# Nanobody variants against a Coprothermobacter DUF503 protein

The target was a DUF503 domain-containing protein from Coprothermobacter.

Target sequence: MFVGSLRLKLLINGSRTLKDKRQVVRSILDTVRSRRNVAAAEVGSLDNTSVAELGFATVNGQMNKVRESVDWIVNFIQDNYDLEILEQEITVY

Starting nanobody, numbered sequentially along the chain: QVQLQESGGGLVQPGGSLRLSCSASGSLSSMNTLGWYRQALGKQRELVANIYSRGVTMYIDSVKGRFTISRDNAKNMVYLQMNSLKPEDTAVYFCNAGHFDYDDPDNYEEYWGQGTQVTVSS

The predicted pose of the binder on its target:
Amino acid sequence: MFVGSLRLKLLINGSRTLKDKRQVVRSILDTVRSRRNVAAAEVGSLDNTSVAELGFATVNGQMNKVRESVDWIVNFIQDNYDLEILEQEITVY
Amino acid sequence: QVQLQESGGGLVQPGGSLRLSCSASGSLSSMNTLGWYRQALGKQRELVANIYSRGVTMYIDSVKGRFTISRDNAKNMVYLQMNSLKPEDTAVYFCNAGHFDYDDPDNYEEYWGQGTQVTVSS
């Protein structure tokens, strides 16, 4: 059994209110959960209007499937949202 | 179809540096993920570093601050600069490239090189 963990710290461009940020965060979390077998949540910077910290976790019997899911998430977020990834952390157990 | 070939491996003393290169027979610019993996004798292949489509890099903790992944799309090359090498970095290093369609994430195409040996010993 392999567990993949990904934590991202994002600067959401053009976000000026908590409502602006939450719309983007919800879109990211809902889309990733709909396309991948992952648990996902906002895990930090909850009161910041433009910075979000997101956590993702996935489990698989195959290491390559855990790795593919994490890589997909990073590429999807970077390619489909107007944001900057400030920090990223991956752990596979 | 993409073929990958690593080079730049060798024997180095602890604290030394090596630069691994990976050349591709097809375009790397279409790949979503480029990376380096390593496999020590008797162990599973493990991720070392990835570089994603917009240049975000990711490293395992044991190499952070010592290794740097980079890409040169014009030369169709991926590099791994390895500094402050330690005996535990001894492994066969593999170049990896991955492509997927966001509409079909289960259709992941993956390419591997043949590997290059890195040995760190005094």

All structures and effects on binding described here came from computational prediction, not from experiments.

## N32P/T57D

In the starting design, which was the initial baseline, N32P/T57D appeared unfavorable to predicted binding. N32 in CDR1 and T57 in CDR2 had made backbone hydrogen bonds to the target's N75 and Q88, respectively. The variant could not be placed reliably on the target. Proline restricts the backbone and aspartate adds a charge, so either might have disturbed these bonds.

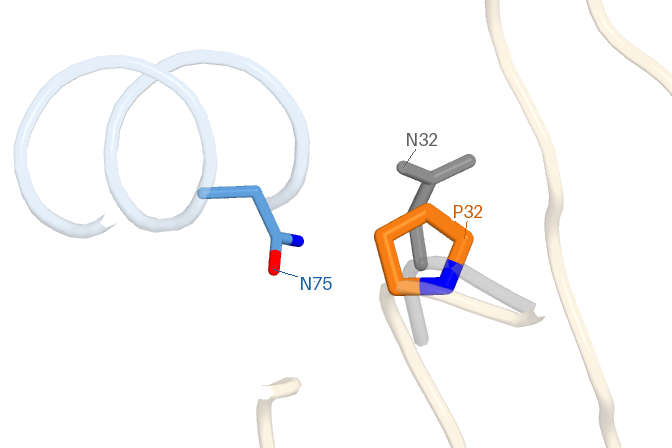
N32P near N75, with the old side chain in gray, the new one in orange and target residues in blue. Only one of the repeated predictions is pictured each time, with dashes for its possible hydrogen bonds; a bond that most other predictions lack is treated as absent in the text.

## R54L/V56L

The predicted consequence of R54L/V56L was weakened binding. In CDR2, R54 had formed a salt bridge with the target's D79, while V56 lay against its Q78, I85 and Q88. Leucine cannot pair with a carboxylate and is bulkier than valine, but the variant's uncertain placement left the cause open.

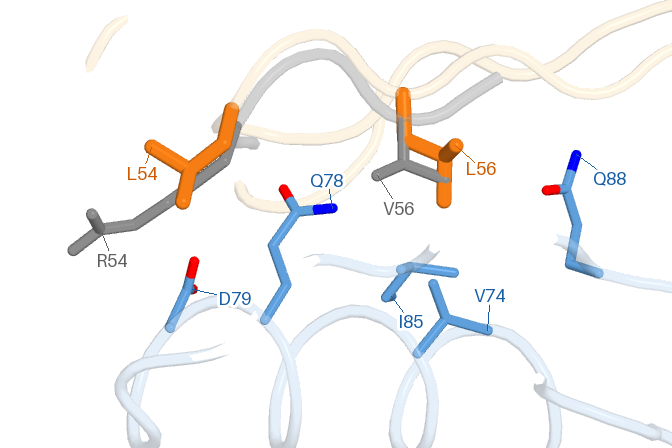
R54L and V56L with target residues V74, Q78, D79, I85 and Q88.

## Y52F/Y102R

With Y52F/Y102R, affinity was expected to fall sharply. Y52 in CDR2 had hydrogen-bonded to the target's D71, and Y102 in CDR3 had covered its W72, N75, F76 and D79. The replacements removed a hydroxyl from one position and an aromatic ring from the other. No dependable complex emerged to show which mattered.

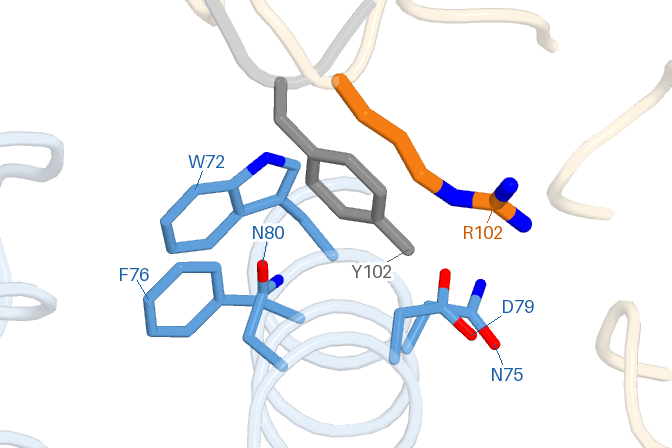
Y102R with target residues W72, N75, F76, D79 and N80.

## R54Q/F100K/E110K

The model suggested that R54Q/F100K/E110K was highly unfavorable to binding. R54 and E110 had formed salt bridges with the target's D79 and R67, and F100 in CDR3 had rested on its W72 and N75. The binding mode became uncertain. Losing both charge pairs and a ring, while putting lysine opposite an arginine, offered several possible causes.

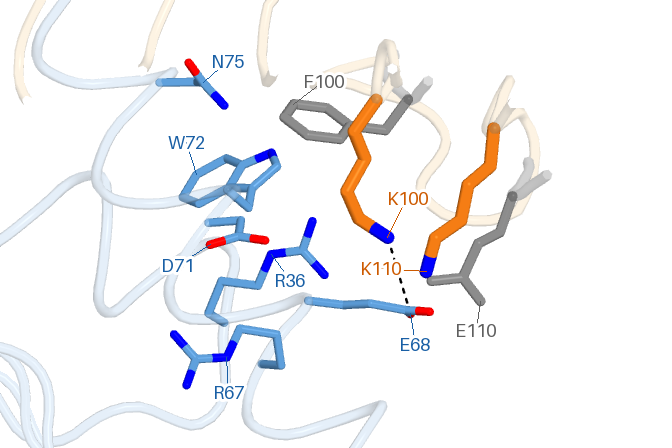
F100K and E110K with target residues including R67, W72 and N75.

## S53Y/Y108K

The computed consequence of S53Y/Y108K was much weaker binding. S53 in CDR2 had hydrogen-bonded to the target's N75 and D79, and Y108 in CDR3 had leaned on its E68. The model found no convincing arrangement for the variant. Tyrosine may have been too large for the serine's site, although the lysine was not tested separately.

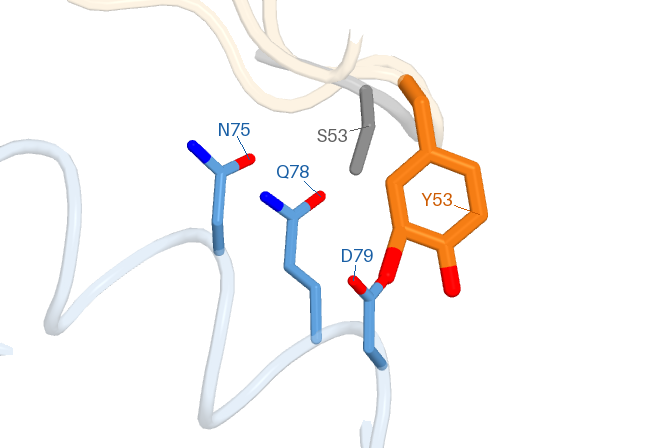
S53Y with target residues N75, Q78 and D79.

## Y108R

With Y108R, predicted affinity held about steady. Arginine kept the tyrosine's packing on the target's E68 and added salt bridges to E68 and D71, but it also approached the positively charged R67. Attraction and repulsion may have cancelled. The starting design remained the baseline.

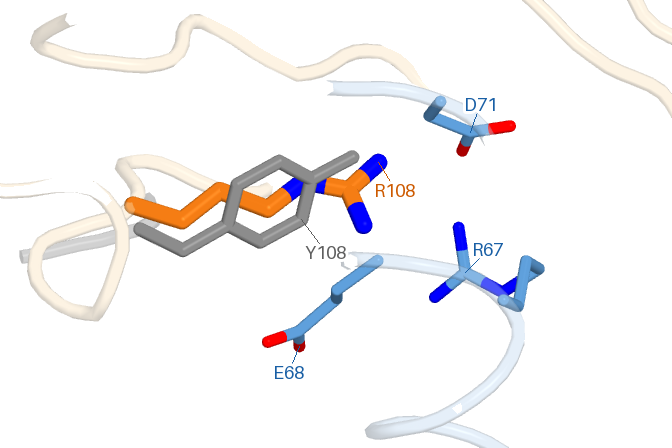
Y108R with target residues R67, E68 and D71.

## Y102D

Y102D appeared favorable to predicted binding and became the baseline. The tyrosine's broad contact with the target's W72, N75, F76 and D79 gave way to a hydrogen bond with W72 and a backbone hydrogen bond to R36. Elsewhere in CDR3, D101 bonded to the target's R36 and D106 paired with its K65, while CDR1 lost its bonds to N75. A small acidic residue probably helped the loop settle against this basic part of the target.

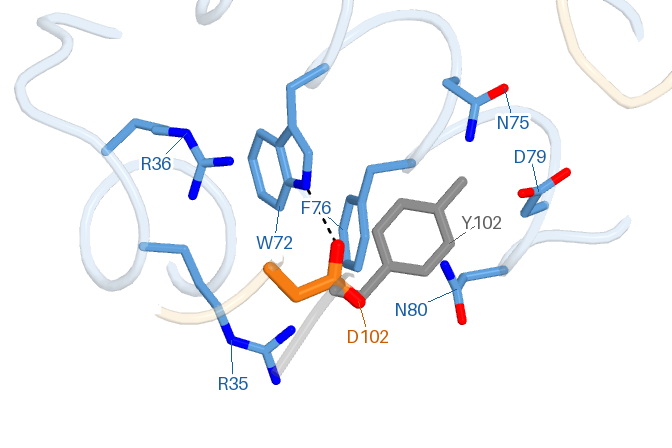
Y102D with target residues including R35, R36, W72 and D79.

## M58L/Y59W/P105S

The predicted consequence of M58L/Y59W/P105S was greatly strengthened binding, and all three replacements entered the baseline. In CDR2, L58 kept methionine's contacts with the target's Q88 and I90 and also reached V74, a largely nonpolar patch suited to leucine. Y59 had made no lasting contact, whereas W59 lay against the target's Q88 and bonded to it through the backbone. In CDR3, S105 only grazed the target's R36, where proline had packed.

The nanobody also shifted, restoring the CDR1 bonds to the target's N75 and bringing framework Y37 onto its V92. The gain could not be assigned to any one replacement.

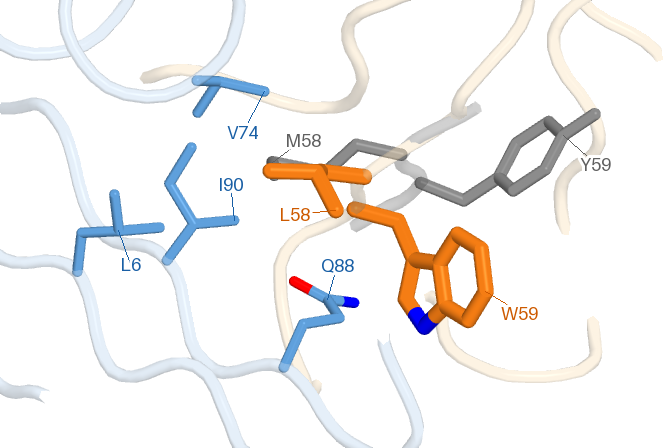
M58L and Y59W with target residues L6, V74, Q88 and I90.

## G98A/F100H

With G98A/F100H, affinity was expected to drop steeply. Position 98 in CDR3 stayed clear of the target. H100 retained phenylalanine's packing on the target's E68, D71 and W72 and added a hydrogen bond to the E68 backbone. The local contacts did not explain the drop, but framework Y37 and L47 both lost the target's V92, suggesting a poorer fit farther away.

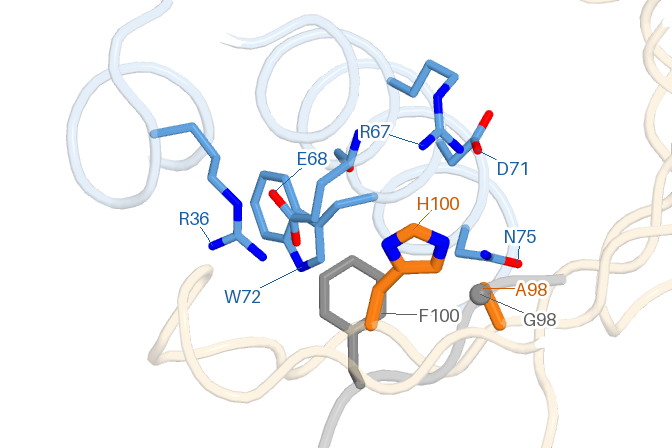
G98A and F100H with target residues including E68, D71 and W72.

## Y52L/R54P

In the model, Y52L/R54P looked strongly unfavorable to binding. Y52 had covered the target's D71, V74 and N75, and R54 had lain along its Q78 and D79. The variant had no trustworthy placement. Removing the ring and stiffening CDR2 with proline could each have spoiled the fit to this helix.

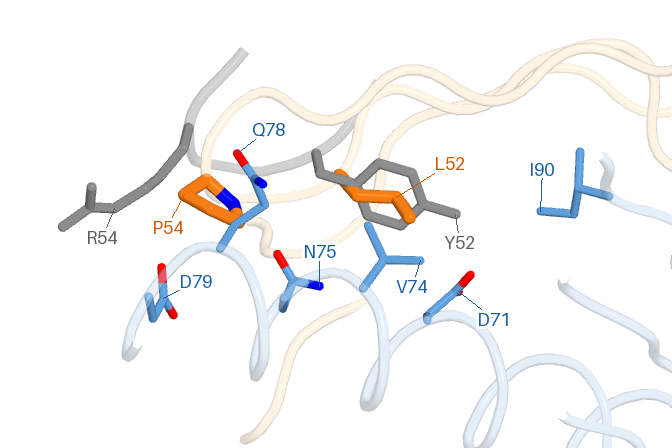
Y52L and R54P overlaid on the baseline pose, with target residues including D71, V74, Q78 and D79.

## G98A/E110D

The modelled consequence of G98A/E110D was strengthened binding, and the pair joined the baseline. A98 now brushed the target's R67, while D110 kept the salt bridge to R67 without glutamate's additional packing. The binder's F100 moved from the target's W72 to R67, and D102 gained a salt bridge with its R35. The shorter acid and less flexible alanine may together have reseated CDR3.

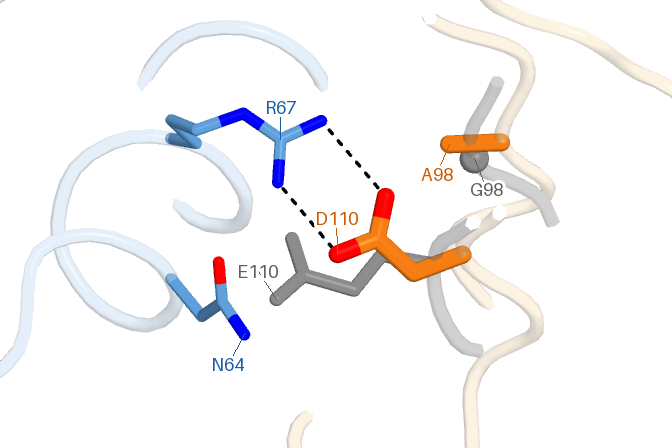
G98A and E110D with target residues N64 and R67.

## N32L/Y108T

With N32L/Y108T, computed affinity fell substantially. N32 had made a backbone hydrogen bond to the target's N75, and Y108 now bonded to its N64. Threonine may have been too short for that role, or leucine may have disturbed CDR1. The predicted complex was too uncertain to distinguish these possibilities.

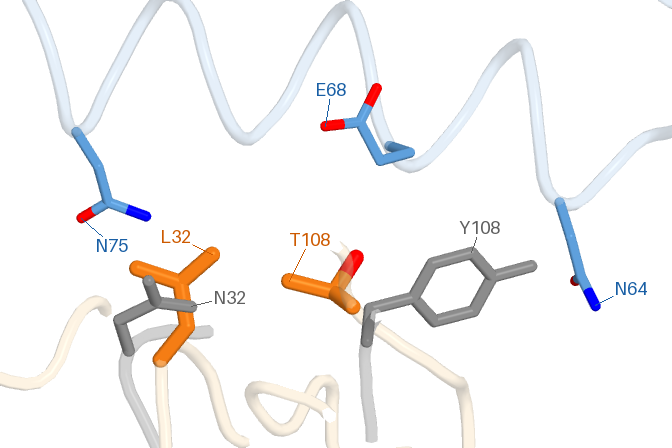
N32L and Y108T overlaid on the baseline pose, with target residues N64, E68 and N75.

## W59N/D103E

W59N/D103E seemed very unfavorable to predicted binding. N59 kept the backbone hydrogen bond to the target's Q88 but lost tryptophan's packing there. In CDR3, D103 had formed a salt bridge with the target's R35, which E103 scarcely reached. Either loss could have contributed, and keeping the negative charge was not enough to keep the salt bridge.

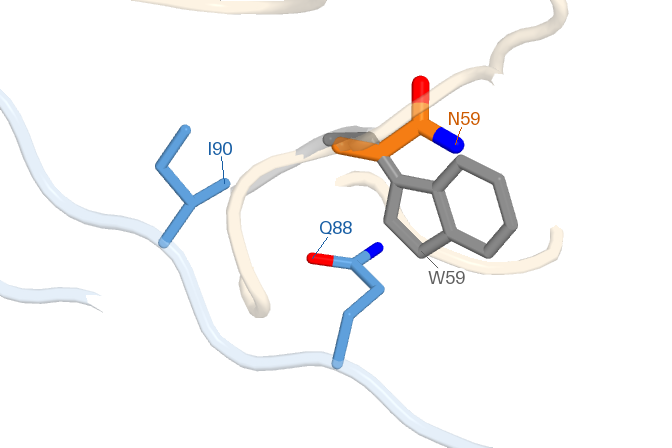
W59N with target residues Q88 and I90.

## F100H

The predicted consequence of F100H alone was essentially preserved binding, and the baseline kept F100. Phenylalanine had contacted the target's R67, E68 and D71. Histidine left R67, reached W72 and N75, and hydrogen-bonded to N75, while the binder's Y52 lost its bond to D71. Either ring seemed acceptable here. Because this baseline already carried A98, the earlier drop with G98A/F100H probably depended on context, perhaps the presence of E110.

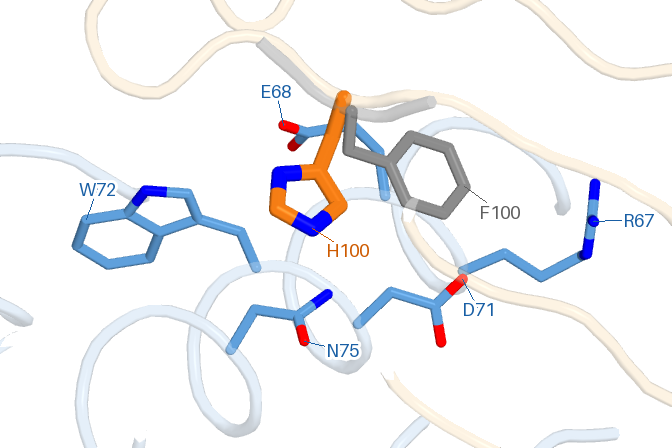
F100H with target residues R67, E68, D71, W72 and N75.

## D106Y/D110E

With D106Y/D110E, affinity was predicted to fall. The salt bridge between D106 and the target's K65 dwindled to a marginal contact with the uncharged tyrosine. E110 still paired with the target's R67, but the binder's D101 lost its backbone bond to R36. The missing charge pair was a plausible cause, as was a change in loop position from the longer acid.

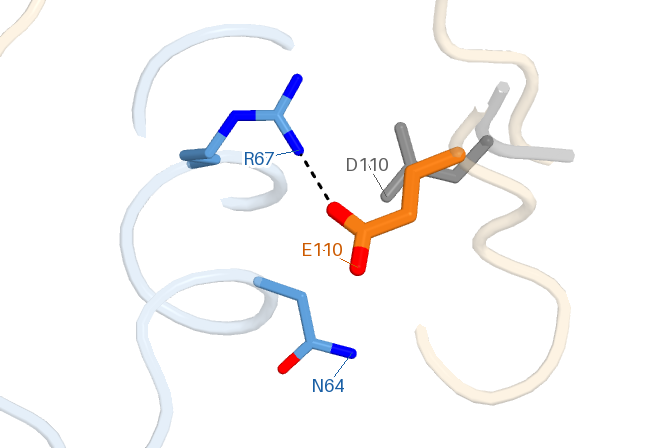
D110E with target residues N64 and R67.

## S105P/D110E

The double reversion S105P/D110E appeared unfavorable to modelled binding. S105 had come to rest on the target's R36 and E68, and proline kept only R36. E110 again preserved the salt bridge with the target's R67, and D101 again lost its bond to R36. This repetition suggested that aspartate at 110 positioned CDR3 better, although D110E was never tested alone.

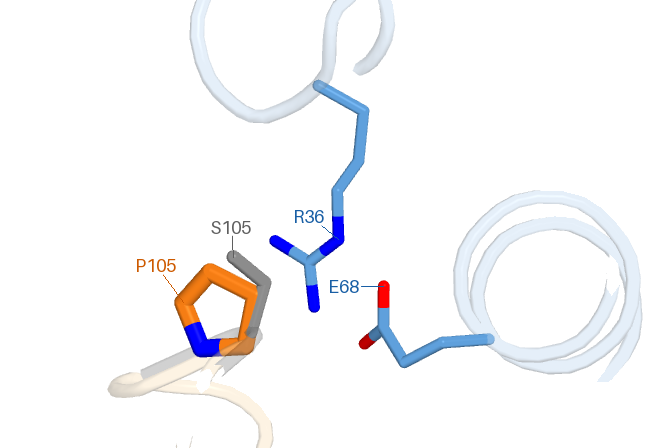
S105P with target residues R36 and E68.

## V56Y/Y108T

The expected consequence of V56Y/Y108T was severely weakened binding. V56 had sat against the target's Q78, and Y108 had hydrogen-bonded to its N64. The model could not settle on a binding mode. Both replacements echoed earlier variants that lost ground, one enlarging position 56 and the other shortening position 108, but neither effect was isolated.

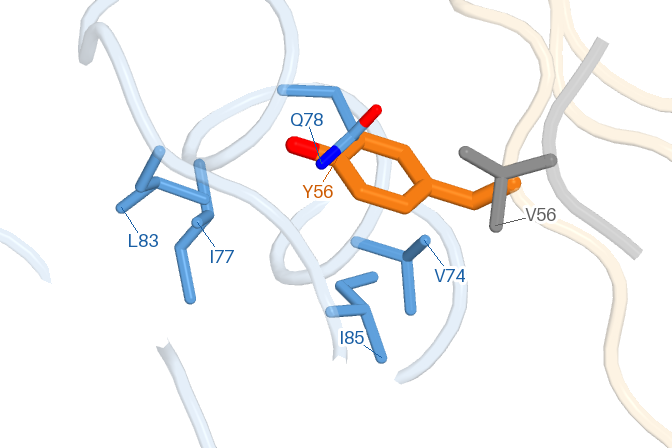
V56Y overlaid on the baseline pose, with target residues including V74, Q78 and I85.

## N50G/N96D

With N50G/N96D, predicted affinity rose, and both replacements were kept. At the base of CDR3, N96 had hydrogen-bonded to the target's R67, and the similarly sized D96 turned this into a salt bridge. G50 in CDR2 gave up asparagine's hydrogen bond to the target's D71, which gained one from the binder's T33 while also losing that from Y52. Framework Y37 returned to the target's V92. The added charge pair and the space freed by glycine could both have helped.

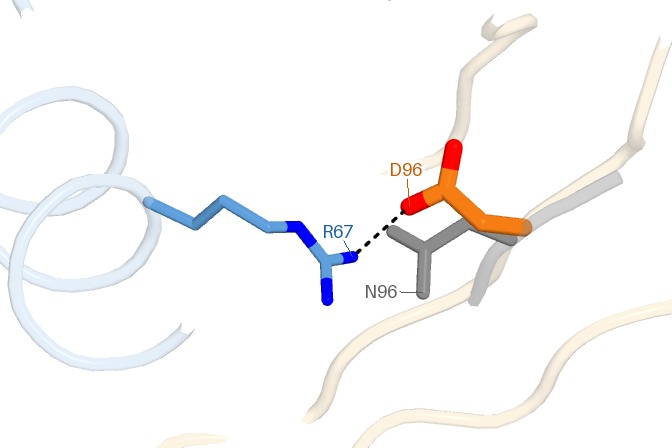
N96D with target residue R67.

## The resulting design

The best design overall carried N50G/M58L/Y59W/N96D/G98A/Y102D/P105S/E110D. Its interface was modelled with confidence, and its predicted binding was far stronger than that of the starting nanobody.

Final sequence: QVQLQESGGGLVQPGGSLRLSCSASGSLSSMNTLGWYRQALGKQRELVAGIYSRGVTLWIDSVKGRFTISRDNAKNMVYLQMNSLKPEDTAVYFCDAAHFDDDDSDNYEDYWGQGTQVTVSS

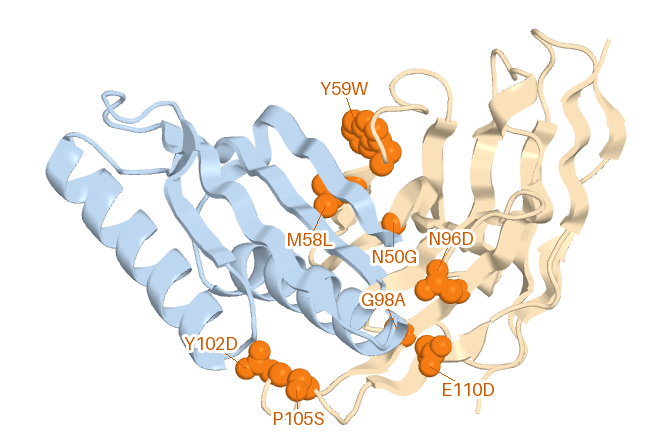
The whole final complex, with the target in pale blue, the binder in pale orange and side chains that differ from the start as orange spheres.

## What the predictions favored

The predictions favored an acidic CDR3 facing the target's basic residues. D96 and D110 paired with R67, D102 and D103 with R35, and D106 with K65. Aspartate fared better than glutamate at binder positions 103 and 110, though only in combined replacements. Y102D was the one gain traced to a single change.

Along the target helix, the models favored a mix of rings and polar contacts. The binder's Y52 covered D71 and V74, F100 covered D71 and W72, and Y108 lay across N64, R67 and E68. Histidine at 100 and arginine at 108 were tolerated without benefit. The binder's T33 bonded to D71, N32 and S53 to N75, and S53 and R54 to D79.

The target's strands suited nonpolar side chains, with L58 on Q88 and I90, W59 on Q88, and framework L47 on I90 and V92. Framework Y37 linked V92 to R67.

Changes to avoid, on the evidence of combined replacements, included proline at binder positions 32 or 54, extra bulk at 53 or 56, threonine at 108, and loss of Y52, R54, W59 or the CDR3 acids. Extra local hydrogen bonds or salt bridges did not by themselves ensure better predicted binding, which also seemed to depend on how the rest of the nanobody sat.